Sequence changes in a minibinder against an acyl-CoA thioester hydrolase

The target is an acyl-CoA thioester hydrolase from Micrococcales.

Target sequence: MFTTQITPRMSETNRAGHISNTVLPVWFEAGRAEIYAMFRHSDHVQSSPLVIKTFTVTFHRELELSGEVTIECAVTRVGRTSFALAERALQHGQVCATGEVVYVVVGPDGSEAVPDAIRDQLNAHQISESAPEH

Starting binder sequence: HYYFTDDDFLELLSRYRDVIDEIFEKFSGEDLDDDDDDYTFELEITQNDDHDSVDFTLRRYNKDGSPIEATFSLDDLYEFLFQ

The two are predicted to dock like this:
Amino acid sequence: MFTTQITPRMSETNRAGHISNTVLPVWFEAGRAEIYAMFRHSDHVQSSPLVIKTFTVTFHRELELSGEVTIECAVTRVGRTSFALAERALQHGQVCATGEVVYVVVGPDGSEAVPDAIRDQLNAHQISESAPEH
Amino acid sequence: HYYFTDDDFLELLSRYRDVIDEIFEKFSGEDLDDDDDDYTFELEITQNDDHDSVDFTLRRYNKDGSPIEATFSLDDLYEFLFQ
């Protein structure tokens, strides 16, 4: 599991004074930095090989300008051509947003197998499947 | 065929964040004319296996827990934005 610390900025607030919901996908993307680095380190592909199969974000609680935000990113599943991440944004010890993303690895001819070296790295950071959503 | 990536999504979001309520009203058929329910907003993106369609669902929940959904393709979104 990877963690990233975010200090919210005034420019990220909405008119109500809370963090805009549109900021969360950007923060989750920042939390994936080590996943992206796995592909960059072993990368034989020209650009980002990761195509979104599915992406879901659920907002549970308003995030405030005051307080550090922790972004958690964990590998939940590694398939043949795909893998899944579970993501959380926490503030003041509370889960404020959750996300899930499934990526497909693509090469010149379409979907391709997750390279063995990257598969090993993803497996090393895999956690048990999350509790059911609700 | 096109591939929809994180970069494509974040660019789309950055460009159109200020009109998300208009997008929601258009594709849900609901009028958002009061304060919203802060707790229940979901976004879902799905790209089909043939890589020729990207579909979005924006979801809010009424106080009674029933959903209000706006579902649209990337093509539908561009048609609405560029009319």
């Amino acid at each position: 599991m990877f963690t990233t610390q975010i200090t919210p900025r005034m420019s990220e607030t909405n008119r109500a004074g809370h963090i805009s919901n549109t900021v969360l996908p950007v923060w989750f993307e920042a939390g994936r930095a080590e996943i992206y680095a796995m592909f960059r380190h072993s990368d034989h592909v020209q650009s980002s090989p990761l195509v979104i199969k599915t992406f879901t974000v659920t907002f549970h609680r308003e995030l405030e300008l005051s307080g550090e935000v922790t972004i958690e990113c964990a590998v939940t599943r590694v398939g043949r051509t795909s893998f899944a991440l579970a993501e959380r944004a926490l503030q003041h010890g509370q889960v404020c947003a959750t996300g899930e993303v499934v990526y497909v690895v693509v090469g010149p001819d379409g979907s391709e197998a997750v390279p063995d070296a990257i598969r090993d790295q993803l497996n090393a950071h895999q956690i048990s499947e999350s509790a059911p959503e609700h | 065929h096109y591939y929809f990536t994180d970069d494509d999504f974040l660019e789309l979001l950055s460009r159109y964040r200020d009109v998300i309520d208009e997008i929601f009203e258009k594709f849900s058929g609901e009028d958002l004319d009061d304060d919203d329910d802060d707790y229940t907003f979901e976004l879902e993106i799905t790209q089909n296996d043939d890589h020729d369609s990207v579909d979005f669902t924006l979801r809010r929940y009424n106080k009674d827990g029933s959903p209000i959904e706006a579902t649209f393709s990337l093509d539908d979104l561009y048609e609405f934005l560029f009319q």

All structures and binding outcomes described here are computed predictions, not measurements.

1. What happens when the starting binder takes Phe9 to Tyr, Leu10 to Glu, Asp38 to Asn and Phe41 to Tyr? Result: The mutant is a much poorer predicted binder. Leu10 lies against target Pro25, Val26 and Glu29, whereas Glu10 loses that packing and brings a negative charge near Glu29. This may outweigh Tyr41's new hydrogen bond to target Asn21, though no substitution is isolated.

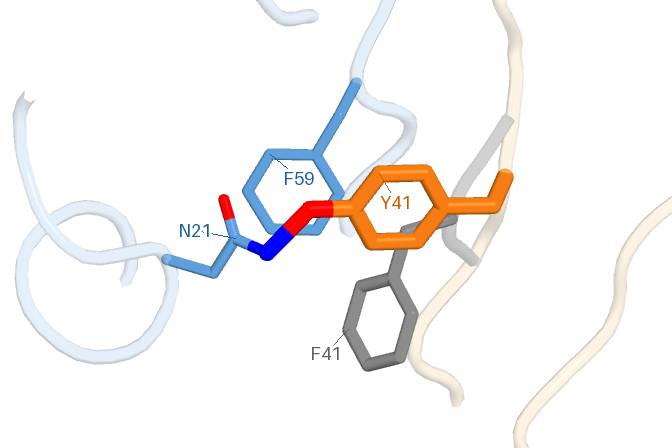
Phe41 to Tyr beside target Asn21 and Phe59, with the old side chain gray, the new one orange and target residues blue. Throughout, dashed lines are the polar contacts of just the one model drawn; only those that persist from model to model count as bonds in the text.

2. How does the starting binder respond to Phe41 to Leu, Glu42 to Gln, Glu44 to Gln and Gln47 to Val, all in its first strand? Result: The modelled interaction gets stronger, and this mutant becomes the parent sequence. Backbone pairing with target Phe59 and Lys53 persists. Gln42 gains a hydrogen bond to target Thr58, while Val47 trades one to target Ile52 for packing against Lys53. The credit cannot be divided.

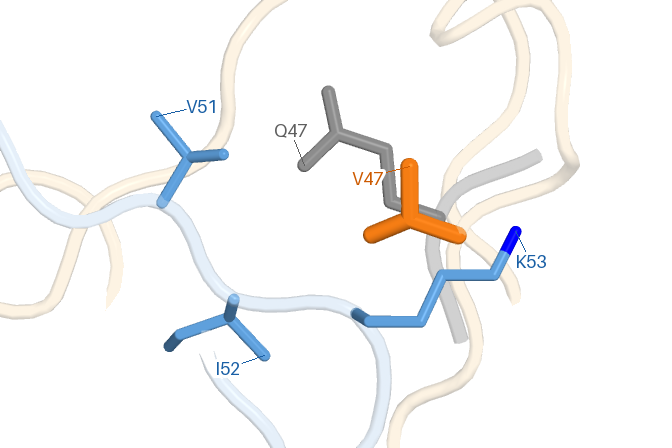
Gln47 to Val with target Val51, Ile52 and Lys53.

3. What does Asp6 to Ala do in the binder's first helix? Result: It is predicted to be deleterious. Asp6 forms a salt bridge with target Arg32 and hydrogen bonds with target Tyr36 and Tyr103. Alanine has only a backbone hydrogen bond to target Leu50, which probably cannot replace the carboxylate's network.

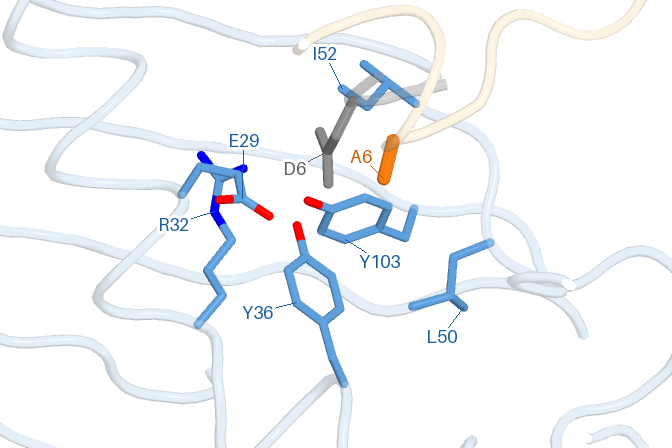
Asp6 to Ala among target Glu29, Arg32, Tyr36, Leu50, Ile52 and Tyr103.

4. Does Asp21 to Glu, further along that helix, matter? Result: The substitution is predicted to be neutral and is not kept. Asp21 has no steady contact here, while the longer glutamate hydrogen-bonds to target Ser20 and Thr22, without evident benefit.

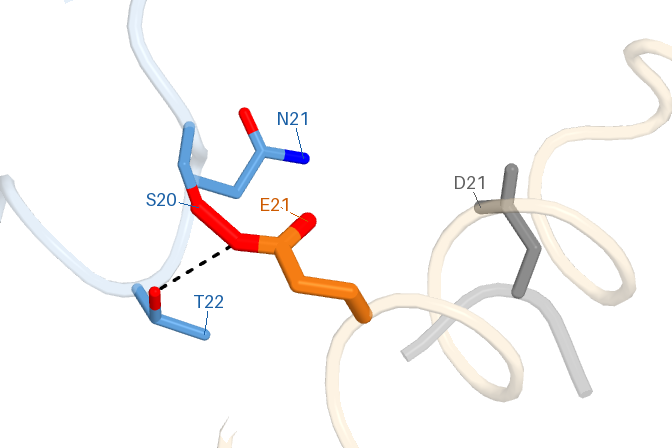
Asp21 to Glu near target Ser20, Asn21 and Thr22, with the old binder overlaid on the new pose.

5. What follows from Phe4 to Met, Asp6 to Ile, Leu13 to Ser and Gln42 to His? Result: The combination is predicted to be strongly deleterious. The binder cannot be placed reliably, so its new contacts are unknown. Removing Asp6's polar network and Leu13's packing against target Thr22 and Pro25 may contribute.

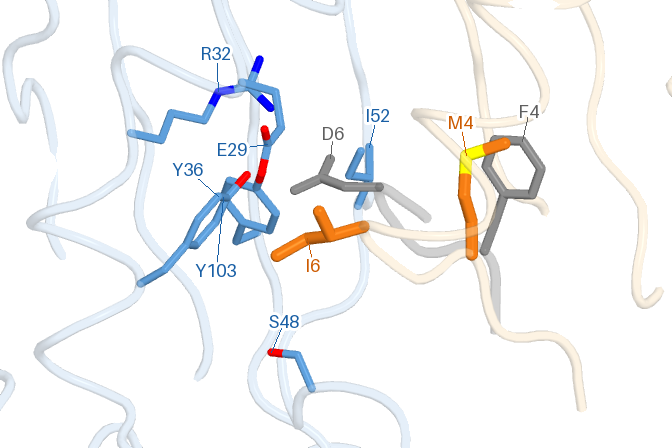
Asp6 to Ile and Phe4 to Met with target Glu29, Arg32, Tyr36, Ser48, Ile52 and Tyr103.

6. How do Phe4 to Met, Arg17 to Met, Tyr39 to Ile and Thr46 to Leu fare? Result: The modelled interaction gets weaker. Met4 keeps the backbone bond to target Ile52 but not the packing, and Ile39 loses tyrosine's contact with target Glu62. New contacts from Met17 to target Asn21 and Phe59, and from Leu46 to target Thr54, apparently do not compensate.

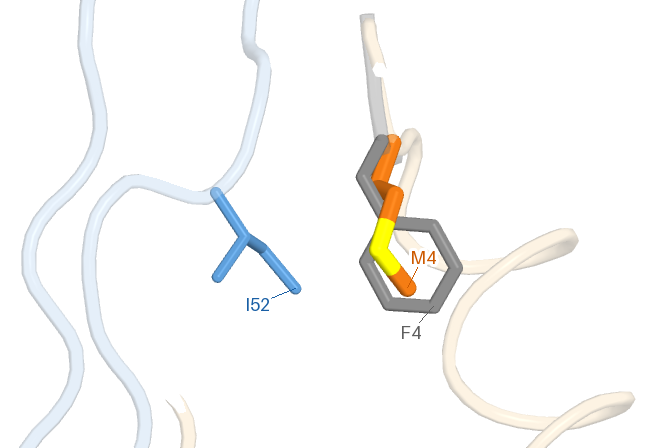
Phe4 to Met beside target Ile52.

7. What about Asn48 to Gln, in the loop after the binder's first strand? Result: This mutant is a poorer predicted binder. Asn48 only grazes target Lys53, Gln48 has no steady contact, and binder Val47 stops resting against that lysine. The longer side chain may unsettle the strand's end, though the evidence is thin.

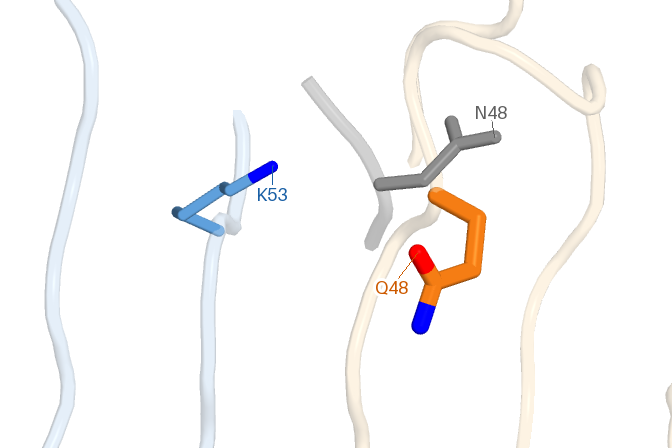
Asn48 to Gln near target Lys53.

8. What is the effect of Thr40 to Asp, just before that strand? Result: The modelled interaction stays about the same, and the parent sequence stands. A backbone hydrogen bond to target Asn21 gives way to contact with target Thr58 and a hydrogen bond to His60, perhaps an even exchange.

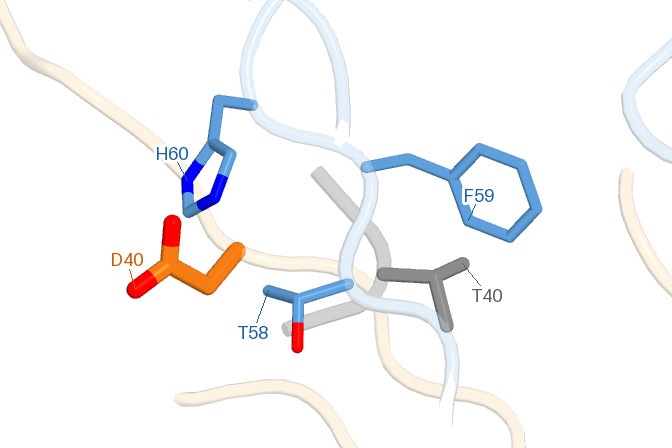
Thr40 to Asp with target Thr58, Phe59 and His60, the old binder overlaid on the new pose.

9. What comes of His1 to Ser, Phe24 to Leu and Tyr39 to Phe? Result: The mutant is a better predicted binder and becomes the parent sequence. Where Tyr39 touched target Glu62, Phe39 lies against target Phe59, His60 and Arg61 and makes backbone hydrogen bonds with His60, plausibly extending the strand pairing. Leu24 newly meets target Asn21, while position 1 stays free. Either new contact site could contribute.

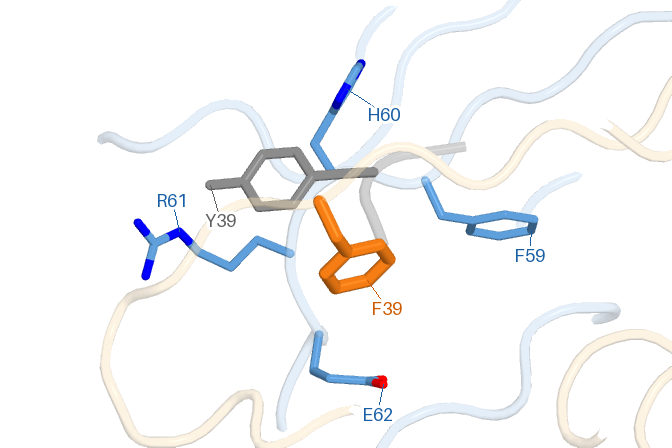
Tyr39 to Phe with target Phe59, His60, Arg61 and Glu62, the old binder overlaid on the new pose.

10. How does this parent sequence take Asp6 to Asn, Arg17 to Ile and Asp33 to Pro? Result: The modelled interaction gets much weaker. Asn6 hydrogen-bonds to target Glu29 and Arg32 but loses the salt bridge and the bonds to target Tyr36 and Tyr103. Ile17 touches target Thr22, and Pro33 has no steady contact. Given mutant 3, the lost carboxylate is a likely contributor.

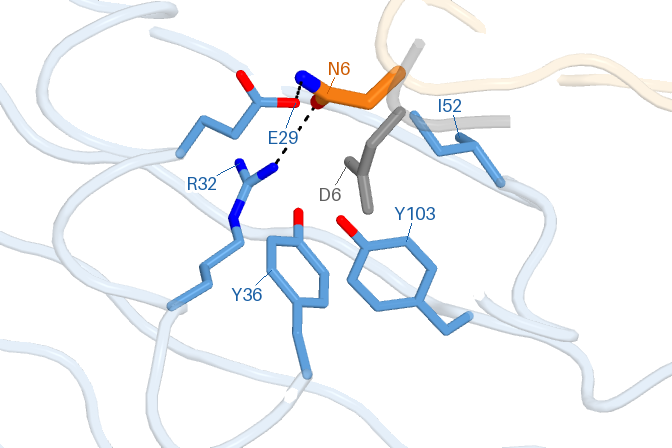
Asp6 to Asn among target Glu29, Arg32, Tyr36, Ile52 and Tyr103.

11. What does Asp21 to Tyr do alone? Result: It is predicted to be strongly deleterious. In this parent sequence, Asp21 hydrogen-bonds to the backbone of target Asn21 and Thr22 and to the Thr22 side chain. Tyrosine holds none of these, and binder Ile20 and Leu24 lose their packing too. The ring is probably too bulky for a site that suits a carboxylate.

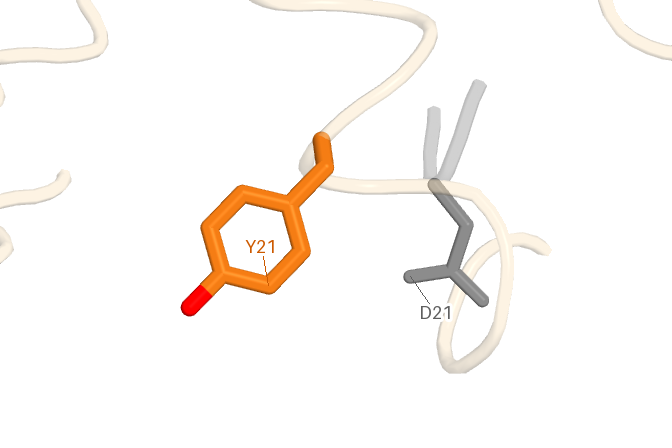
Asp21 to Tyr, the old binder overlaid on the new pose, with no target residue near enough to draw.

12. What if Phe9 to Trp, Leu41 to Tyr, Leu43 to Ile and Gln44 to Glu come together? Result: A much poorer predicted binder emerges. Trp9 loses contact with target Ile52, Ile43 shifts its packing from target Val57 to Phe59, and Glu44 drops the hydrogen bond to target Thr56. Tyr41 adds contact with target Asn21. The larger rings may distort the fit.

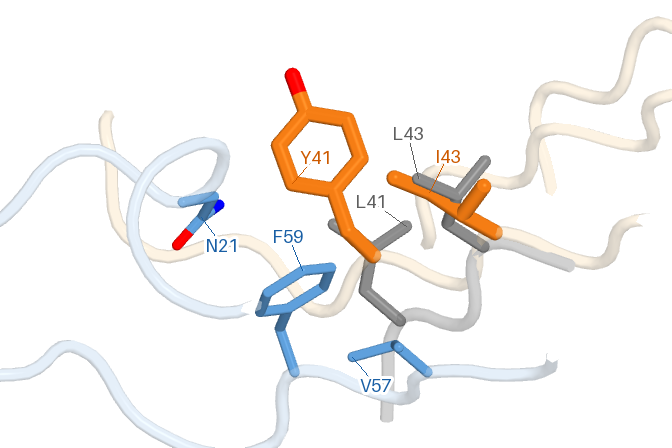
Leu41 to Tyr and Leu43 to Ile with target Asn21, Val57 and Phe59.

13. Where do Asp6 to Met, Arg17 to Asn and Phe39 to Ser lead? Result: The modelled interaction gets weaker. Met6 swaps the polar network for nonpolar contact with target Ile52 and Phe55. Ser39 only brushes target Phe59 and His60, losing phenylalanine's packing and backbone bonds, while position 17 remains marginal. Both losses plausibly matter.

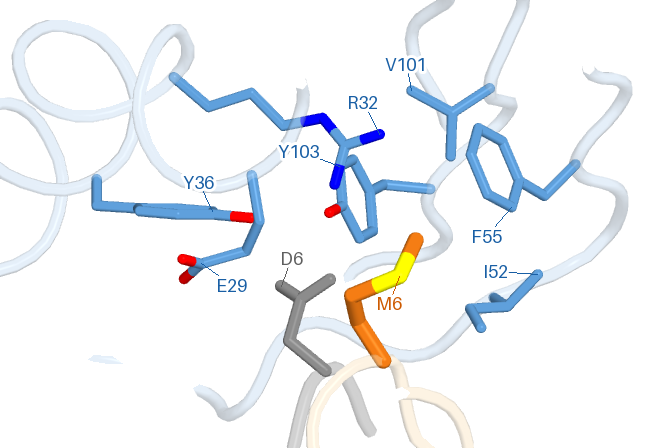
Asp6 to Met among target Glu29, Arg32, Tyr36, Ile52, Phe55, Val101 and Tyr103.

14. Does Arg17 to Lys make a difference? Result: It is predicted to be neutral, and arginine stays. Lysine keeps the positive charge and turns a glancing contact with target Thr22 into a hydrogen bond, which seems to add little.

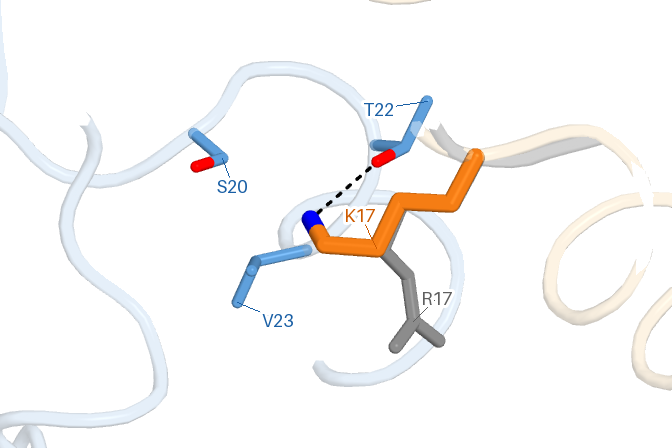
Arg17 to Lys near target Ser20, Thr22 and Val23.

15. How do Phe4 to His, Asp38 to Asn and Leu41 to Phe play out? Result: Together they give a much poorer predicted binder. His4 keeps only the backbone bond to target Ile52, and Asn38 loses the salt bridge to target Arg61. Phe41 retains leucine's contacts, but binder Phe39 loses its hydrogen bonds to target His60, suggesting a loosened loop.

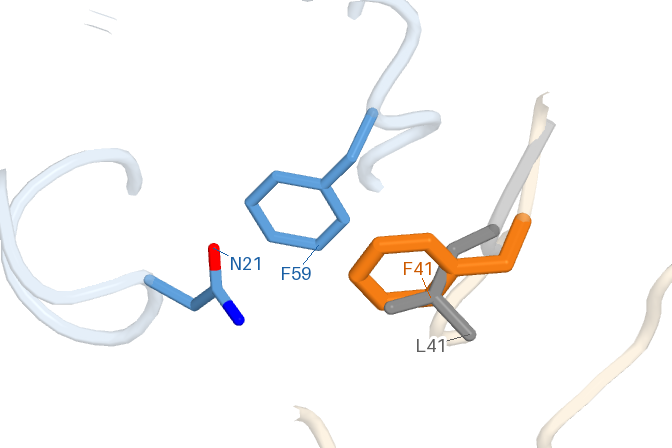
Leu41 to Phe beside target Asn21 and Phe59.

16. What does Phe4 to Leu do in the binder's opening loop? Result: It is predicted to be beneficial and enters the parent sequence. Leu4 keeps the backbone bond to target Ile52 without the ring's packing, and binder Leu10 replaces Phe9 against target Pro25. These contacts do not readily explain the gain.

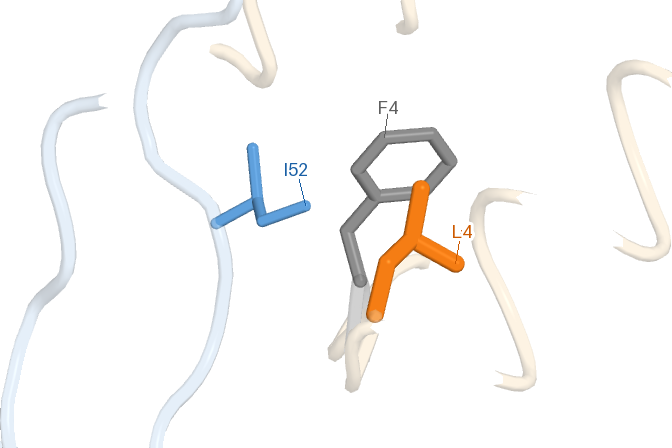
Phe4 to Leu beside target Ile52.

17. What happens with Leu13 to Met, Asp38 to Ala, Phe39 to Lys and Leu41 to Tyr? Result: The modelled interaction gets much weaker. Ala38 loses the salt bridge to target Arg61, and Lys39 gives up the hold on target Phe59, His60 and Arg61, perhaps repelled by the arginine. Met13 still meets target Pro25, and Tyr41 adds a hydrogen bond to target Asn21.

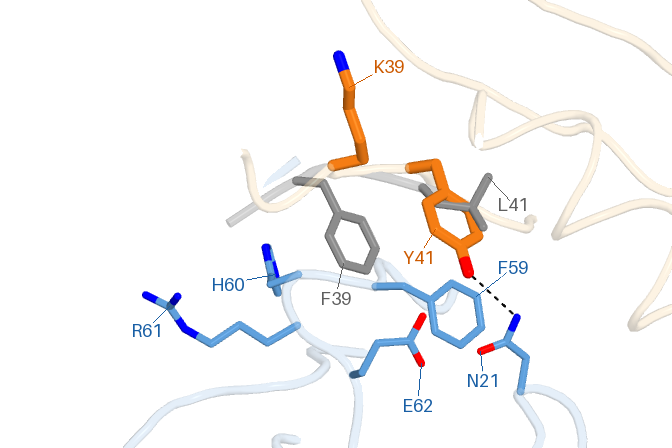
Leu41 to Tyr and Phe39 to Lys with target Asn21, Phe59, His60, Arg61 and Glu62.

18. What is the effect of Phe9 to Leu, Arg17 to Ala and Thr40 to Ser? Result: The set is predicted to be deleterious. Each position keeps its target partners, but binder Asp38 and Phe39 lose contact with target Arg61, and Phe39 loses its backbone pairing with target His60. The cost may therefore be indirect.

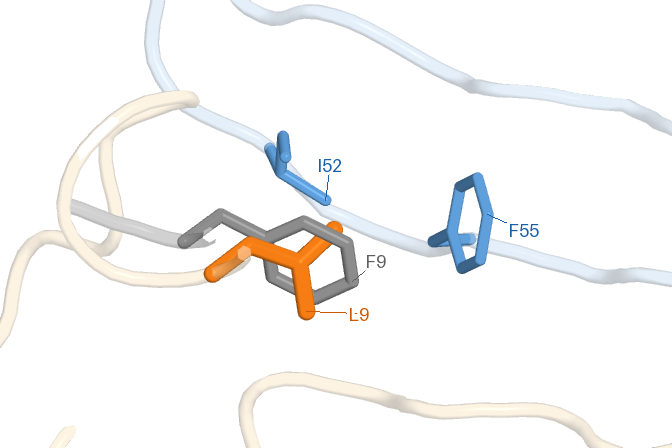
Phe9 to Leu beside target Ile52 and Phe55.

The best design is mutant 16, a far better predicted binder than the start, with a confidently modelled interface. It carries His1 to Ser, Phe4 to Leu, Phe24 to Leu, Tyr39 to Phe, Phe41 to Leu, Glu42 to Gln, Glu44 to Gln and Gln47 to Val.

Final binder sequence: SYYLTDDDFLELLSRYRDVIDEILEKFSGEDLDDDDDDFTLQLQITVNDDHDSVDFTLRRYNKDGSPIEATFSLDDLYEFLFQ

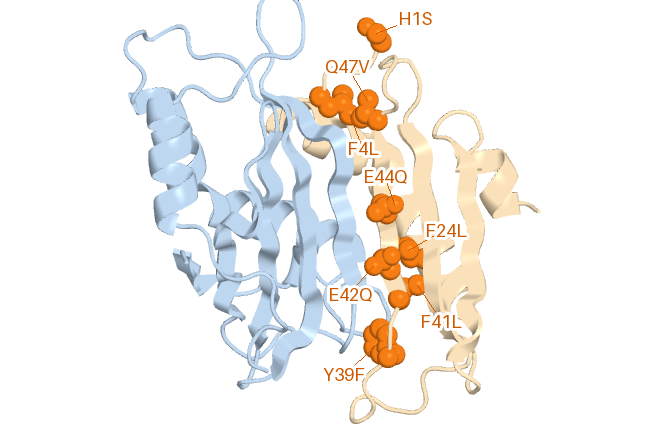
The final complex, with the target pale blue, the binder pale orange and side chains that differ from the start as orange spheres.

What does this target want from a binder? The predictions favor a strand whose positions 41, 43, 45 and 47 pair with the backbone of target Phe59, Val57, Phe55 and Lys53. Aliphatic side chains there, with glutamines at 42 and 44 facing the target's threonines, are favored as a set. Just before the strand, Asp38 and Phe39 hold the target's Phe59 to Arg61 stretch.

In the binder's helix, the predictions favor aspartate at 6 for target Arg32, Tyr36 and Tyr103, and an acidic residue at 21 for target Thr22. Hydrophobic residues at 9, 10 and 13 cover target Pro25, Val26, Ile52 and Phe55. In the binder's loops, leucine is preferred to phenylalanine at 4, and asparagine to glutamine at 48.

Single substitutions argue against stripping the carboxylate from 6 or placing tyrosine at 21. Less certainly, since they occur only in combinations, the predictions disfavor a negative charge at 10, an aromatic ring at 41, loss of the acid at 38, and serine or lysine at 39.